The target is an HPt domain-containing protein from Reichenbachiella sp. 5M10; the sequence shown may be one domain of it. Its binding site is a mostly helical surface where a hydrophobic patch is bordered by polar and charged side chains.

Target sequence: MTSKPNMSNIQAMSRGNKTFEDALLTVVRQELPEEILVFEECIAHLRWMDAAECVHKIKHKISLLGMEEAFLRAEEYENQLKKGESFGEVEFRKLLDSMKTFLEL

Starting binder, a 92-residue minibinder: MKKKKKKKREELRKLFAAFKKKFLILKEIKKNSKDGDDIEDDINFYAELLFKAANILLEEAFKEAEDDGDDEAIELIEELRDKVYDMYNEVV

Predicted complex (target, then binder):
């Protein structure tokens, strides 16, 4: 069972300041949809190295949302893409869906 | 109204003092990191995240200050933008 997105790391950064927490979430909400769109375009055109760069950016947001196991799986997927392989794509897409649901996207 | 505006400006100063502390922590961690450490990418990510979050808050504060006609708040916000930009650039 994959770890669910959570607020633990954002809360640690903000030390409980709600305004700060909301600003951090706003940044993630603004950036993630575009990063996913670029990822999808890269995959559709078999641009594996460019897709790996998108996964690299997204995995930092995975870590920010407290999903340490998912971060490691995304890192493995990034490495597969660098080798020109697509193994792990289905699992990564499920992870993206869970992030979008948590962020209300 | 006058007291409410002054309190809002004080809250903004306190919030950005907290941002300054976070940028200083990131700068110190990066300064103390060894060549070959993997943390530089993480530090740059967090610095950029802080920079963007601060700018979002400053934009919201600017719109409110314009609506209130609070010229002192507008001047403070312009000063804080410059400080945040400088602190970010000192990290990355």

Target M13, F20, A23, L24, V27 and L64 form the patch, with R15, T19, T26, E31, H56 and H60 around it. The binder meets this site with its first two helices. All structures and binding outcomes here are computed, and none has been measured. Each mutant is built on, and compared with, the current lead, which is at first the starting binder.

## Mutant 1: L57V

Binder L57, on helix 2, rests against target T19 and A23. If it were replaced by valine, binding would probably be improved. V57 keeps the contact with T19 and gives up A23. A shorter side chain may let the helix settle more comfortably against the target, although the contacts alone do not explain the gain. This mutant becomes the current lead.

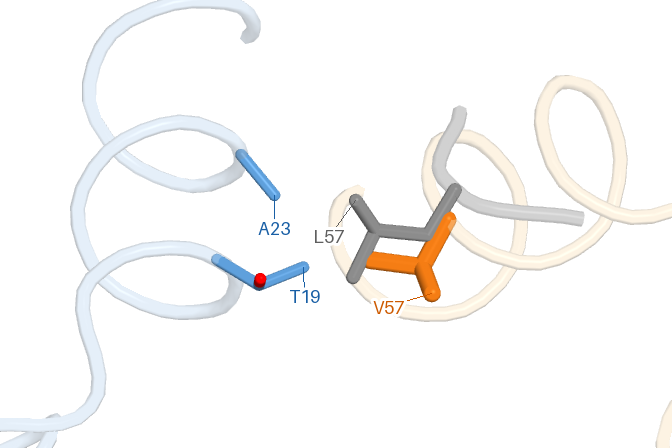
L57V beside target T19 and A23, with the old side chain in gray, the new one in orange and target residues in blue. Each close-up shows one of several predicted models, with close polar atoms joined by dashes; the text follows the consensus of the predictions, so the two can differ.

## Mutant 2: F45L

Binder F45, on helix 2, lies against target H60. F45L is predicted to weaken binding greatly. Leucine still reaches H60, and binder Y46 gains a hydrogen bond to target S63, but binder L49 loses touch with target M13, L24 and V27. The aromatic ring may therefore help hold the next helical turn on the hydrophobic patch.

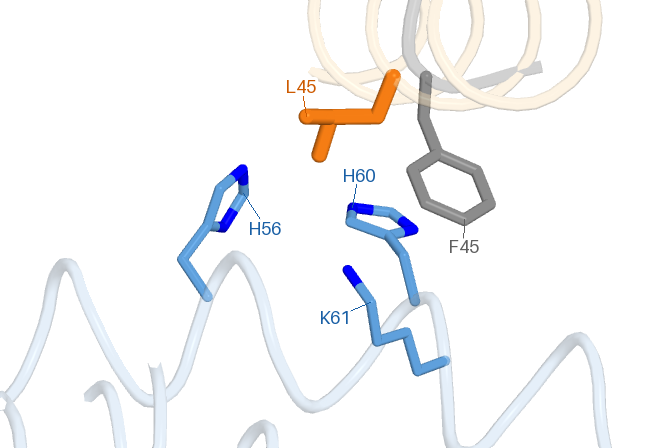
F45L with target H56, H60 and K61.

## Mutant 3: L49V

Binder L49 sits in the middle of the helix 2 interface, among target M13, L24, V27 and L64. The L49V change decreases the predicted affinity. Valine only grazes L24, V27 and L64, and a new contact between binder A53 and target F20 does not compensate. Valine is still hydrophobic, but it seems too short to fill this hollow.

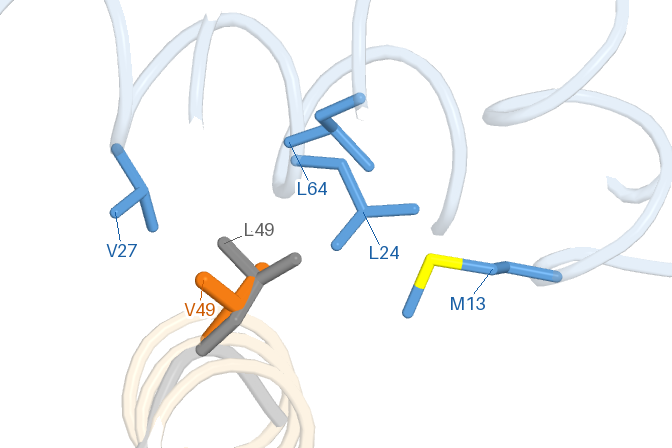
L49V with target M13, L24, V27 and L64.

## Mutant 4: L50P

Binder L50, on helix 2, touches target M13 and F20 in the current lead. L50P leaves the design a weaker binder in the model. Proline keeps M13 but loses F20. Binder F45 also parts from target H60, and binder L49 from target M13 and L24, while binder E40 and N44 pick up target H56 and H60, respectively. Proline cannot donate a backbone hydrogen bond, so it probably distorts the helix and shifts its neighbours.

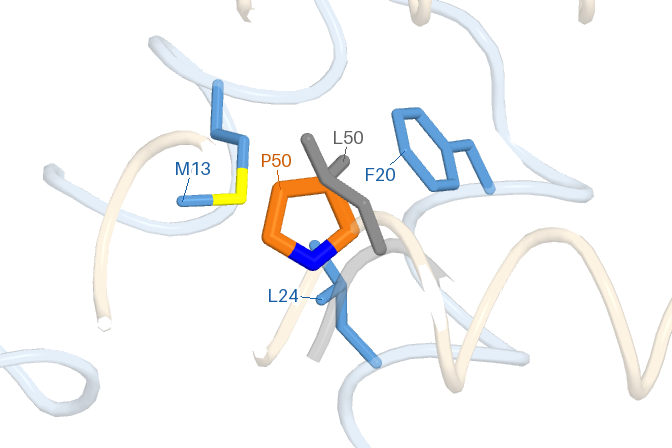
L50P with target M13, F20 and L24.

## Mutant 5: F45A

This replacement cuts binder F45, the ring against target H60, down to a methyl group. The predicted consequence is much weaker binding. A45 remains in contact with H60, but binder L49 loses target M13, L24 and L64. Like charges also draw together, binder K21 with target R15 and binder D38 with target E75. As with leucine, merely reaching H60 appears insufficient to keep helix 2 seated.

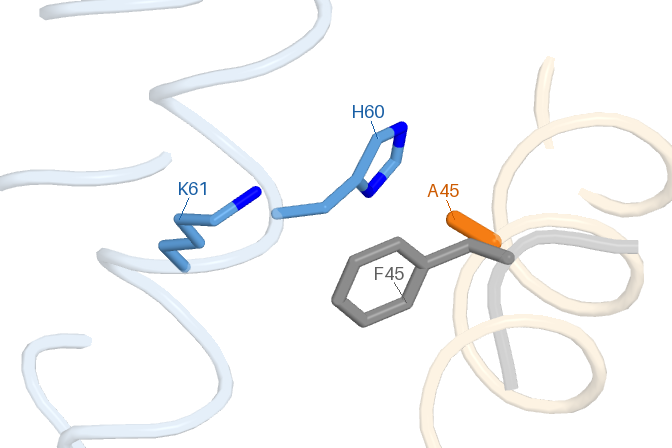
F45A with target H60 and K61.

## Mutant 6: K52L

Binder K52, on helix 2, lies along target V27 and E31 and forms a salt bridge with E31. With leucine in its place, binding would probably be severely compromised. The model finds no reliable arrangement for this complex, so new contacts cannot be assigned. Leucine could plausibly cover V27, but it cannot pair with a carboxylate, which suggests that the charge matters.

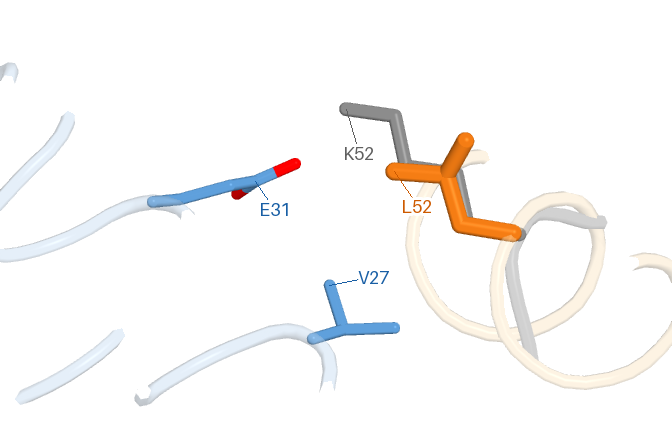
K52L with target V27 and E31.

## Mutant 7: N89E

Binder N89 is on helix 3 and has no consistent contact with the target. N89E leaves predicted binding essentially unchanged. Glutamate makes no lasting contact either, so the added charge is probably too remote to matter. The replacement is not carried forward.

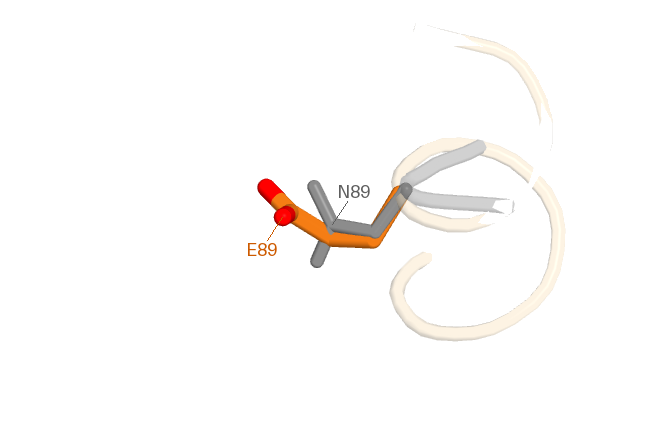
N89E, with no target residue near enough to be drawn.

## Mutant 8: F45N and A53F

On binder helix 2, F45 meets target H60, while A53 fits against target A23 and L24. Together, F45N and A53F sharply decrease the computed affinity. No dependable binding geometry emerges. Asparagine removes a ring whose loss has already proved costly in the model, and phenylalanine may be too large for the space at position 53. Their separate effects cannot be told apart.

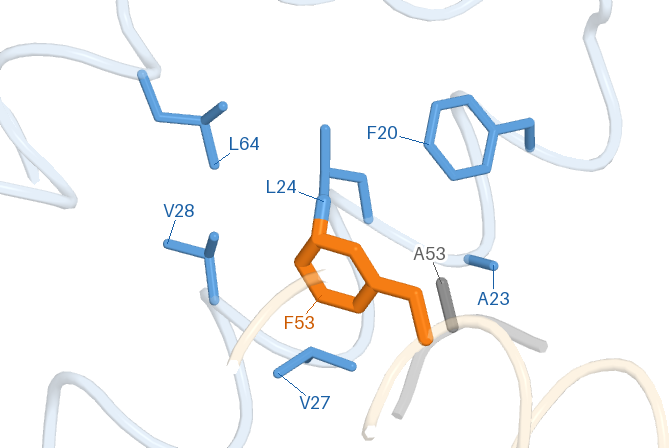
A53F with target F20, A23, L24, V27, V28 and L64.

## Mutant 9: K52D

This replacement reverses the charge of binder K52, which touches target V27 and pairs with target E31. K52D is predicted to make the design a far weaker binder. Aspartate still touches V27 but sets a negative charge beside E31. Binder L50 also loses target M13, and binder A53 loses target L24. Taken with K52L, this points to the lost salt bridge as the shared cause, probably compounded here by repulsion.

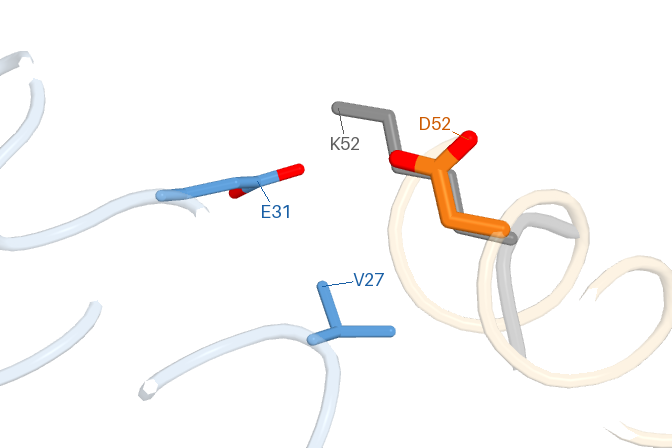
K52D with target V27 and E31.

## Mutant 10: F45T and L50M

Binder F45 contacts target H60, and binder L50 contacts target M13 and F20. The modelled consequence of F45T with L50M is weakened binding. T45 retains H60, whereas M50 retains only M13. Binder L49 loses target M13, L24 and V27, echoing the single replacements of F45. Either change could contribute, and the contacts do not explain why the decline is milder than for F45L or F45A.

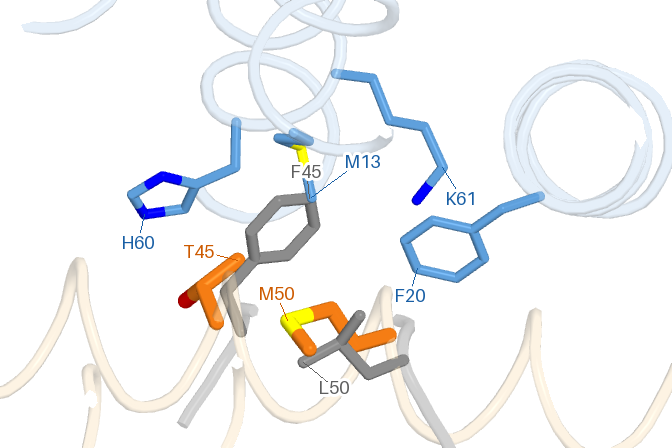
L50M and F45T with target M13, F20, H60 and K61.

## Mutant 11: L15V

Binder L15, on helix 1, touches target T19 and F20 in the current lead. If valine took its place, binding would probably be greatly improved. V15 stays on T19 and releases F20, which binder A18 now reaches. Binder L50 loses target M13, and binder K21 moves near the like-charged target R15. The smaller residue may let helix 1 sit closer, but these mixed changes do not account for so large a gain. The current lead now carries L57V and L15V.

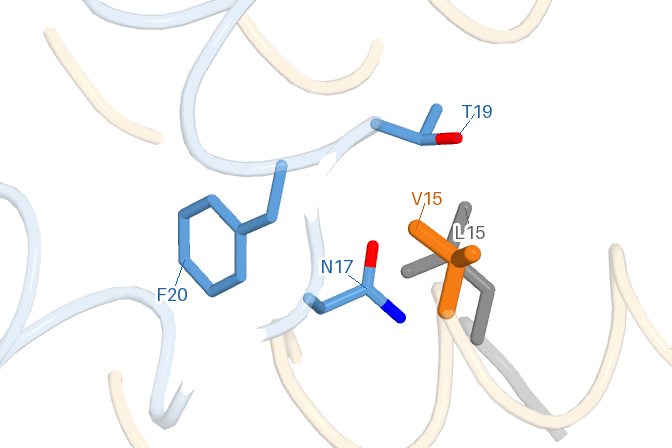
L15V with target N17, T19 and F20.

## Mutant 12: V57Y

Binder V57 rests on target T19. V57Y greatly weakens predicted binding, and the model can no longer place the binder with confidence. Tyrosine is probably too bulky for the space by target T19 and A23. This fits the order at this position, where valine fares best, leucine next and tyrosine worst.

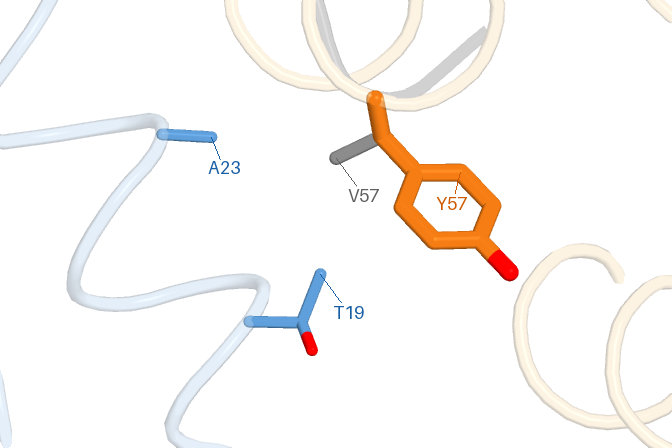
V57Y with target T19 and A23.

## Mutant 13: F51Y

Binder F51 lies on helix 2 between interface residues but makes no persistent target contact. The F51Y change does not appreciably alter the predicted affinity. Tyrosine also stays clear of the target, presumably because this position faces away from the site. The current lead keeps F51.

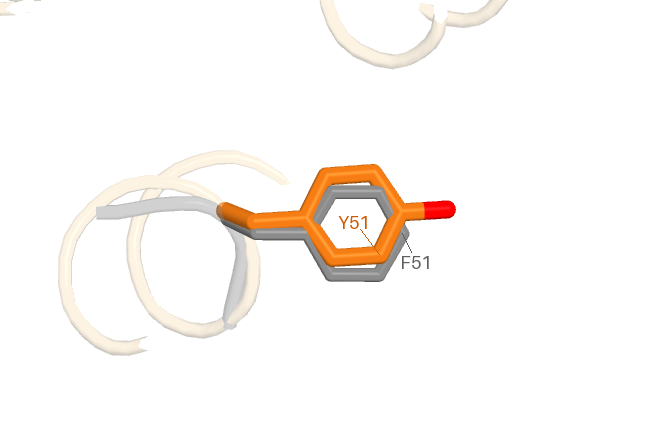
F51Y, with no target residue within drawing range.

## Mutant 14: E11N

Binder E11, on helix 1, has no regular partner on the target. E11N leaves the design about as good a binder in the model. Asparagine finds no partner either, so the negative charge here seems to contribute little. The current lead keeps E11.

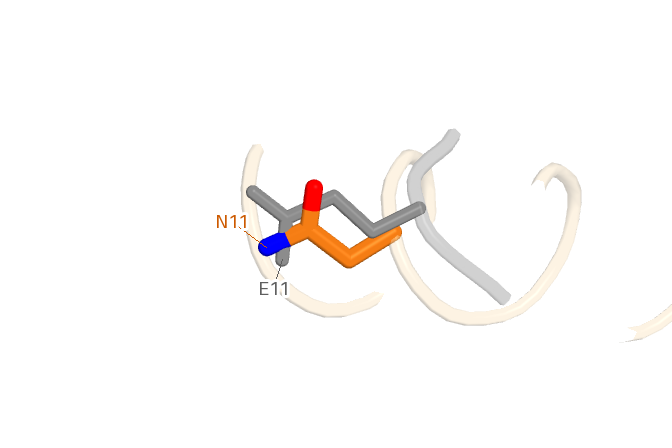
E11N, with no target residue close enough to show.

## Mutant 15: A18I and K22L

On binder helix 1, A18 touches target F20, while K22 lies against target M13 and F20 with its charge near target R15. The predicted consequence of A18I with K22L is strengthened binding. I18 extends over target S14, N17 and F20, and L22 keeps M13 and F20 without the like-charge pairing. Binder K52 lies less closely against target E31 but retains its salt bridge. Broader coverage and reduced repulsion are both plausible causes, and neither replacement is tested alone. Both join the current lead.

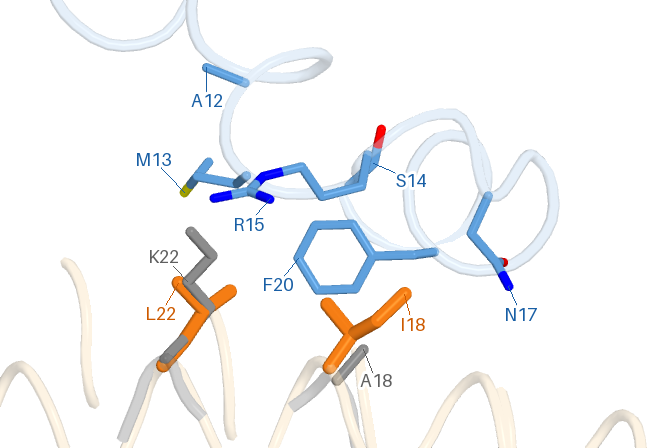
K22L and A18I with target A12, M13, S14, R15, N17 and F20.

## Mutant 16: L49H

In the current lead, binder L49 nestles among target L24, V27 and L64. With histidine here, binding would probably be badly compromised. H49 keeps V27 and forms hydrogen bonds to target E31 and K61, and binder K52 regains close contact with E31, but L24 and L64 are left behind. The polar bonds apparently cannot repay the lost hydrophobic contact. Like valine, histidine seems unable to fill the hollow as leucine does.

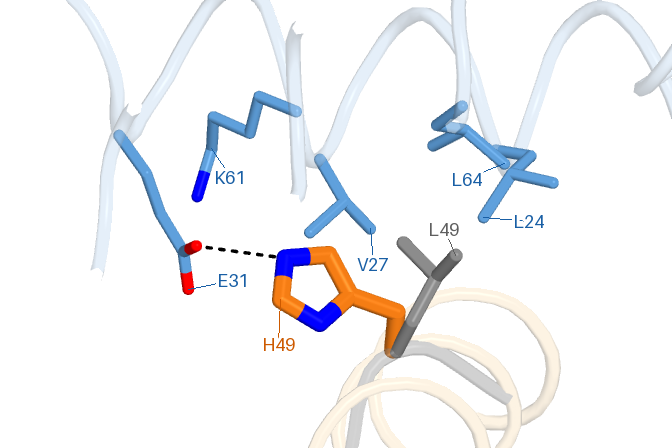
L49H with target L24, V27, E31, K61 and L64.

## Mutant 17: A53E

Binder A53 sits tight against target A23 and L24. A53E is predicted to weaken binding severely, and the complex has no trustworthy modelled arrangement. Glutamate would probably force both bulk and an unpaired charge into a narrow, nonpolar space.

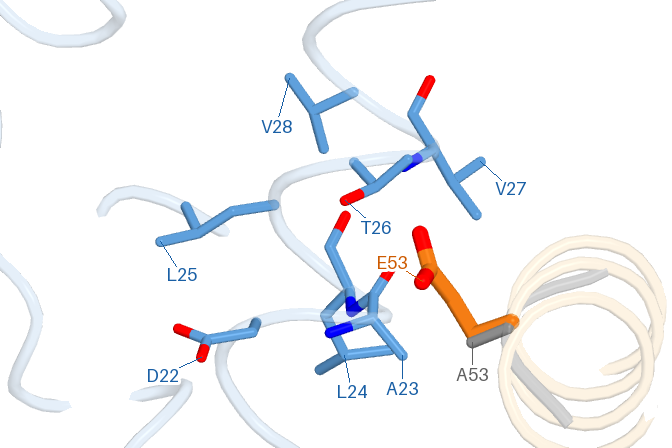
A53E laid onto the earlier design's pose, with target residues D22 through V28.

## What the target asks of a binder

The best design overall is mutant 15, which carries L15V, A18I, K22L and L57V. It is predicted to bind far better than the starting binder, and its interface is modelled with confidence.

Final binder: MKKKKKKKREELRKVFAIFKKLFLILKEIKKNSKDGDDIEDDINFYAELLFKAANIVLEEAFKEAEDDGDDEAIELIEELRDKVYDMYNEVV

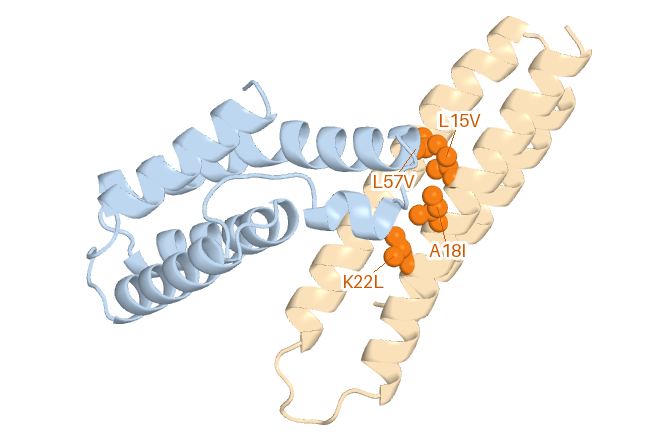
The final complex, with the target in pale blue, the binder in pale orange and side chains that differ from the start as orange spheres.

The predictions favor a hydrophobic face with carefully sized side chains. On binder helix 2, they favor an aromatic ring at 45 against target H60 and K61, leucine at 49 among target L24, V27 and L64, and leucine at 50 on target F20. Position 52 favors a long, positive side chain that crosses target V27 to pair with target E31, and position 53 a small one against target A23 and L24. Binder D41 and D42 add hydrogen bonds at the target's H56 and H60 edge, though neither is varied here.

Beside target T19, the predictions favor valine over leucine at both binder positions 15 and 57. On helix 1, they also favor the nonpolar pair I18 and L22, which joins binder F19 around target F20. The replacements at binder positions 11, 51 and 89, off the interface, make little difference. The changes to avoid, as modelled, are loss of the ring at 45, a shorter or polar residue at 49, proline at 50, loss of the positive charge at 52, a large charged residue at 53 and a bulky ring at 57.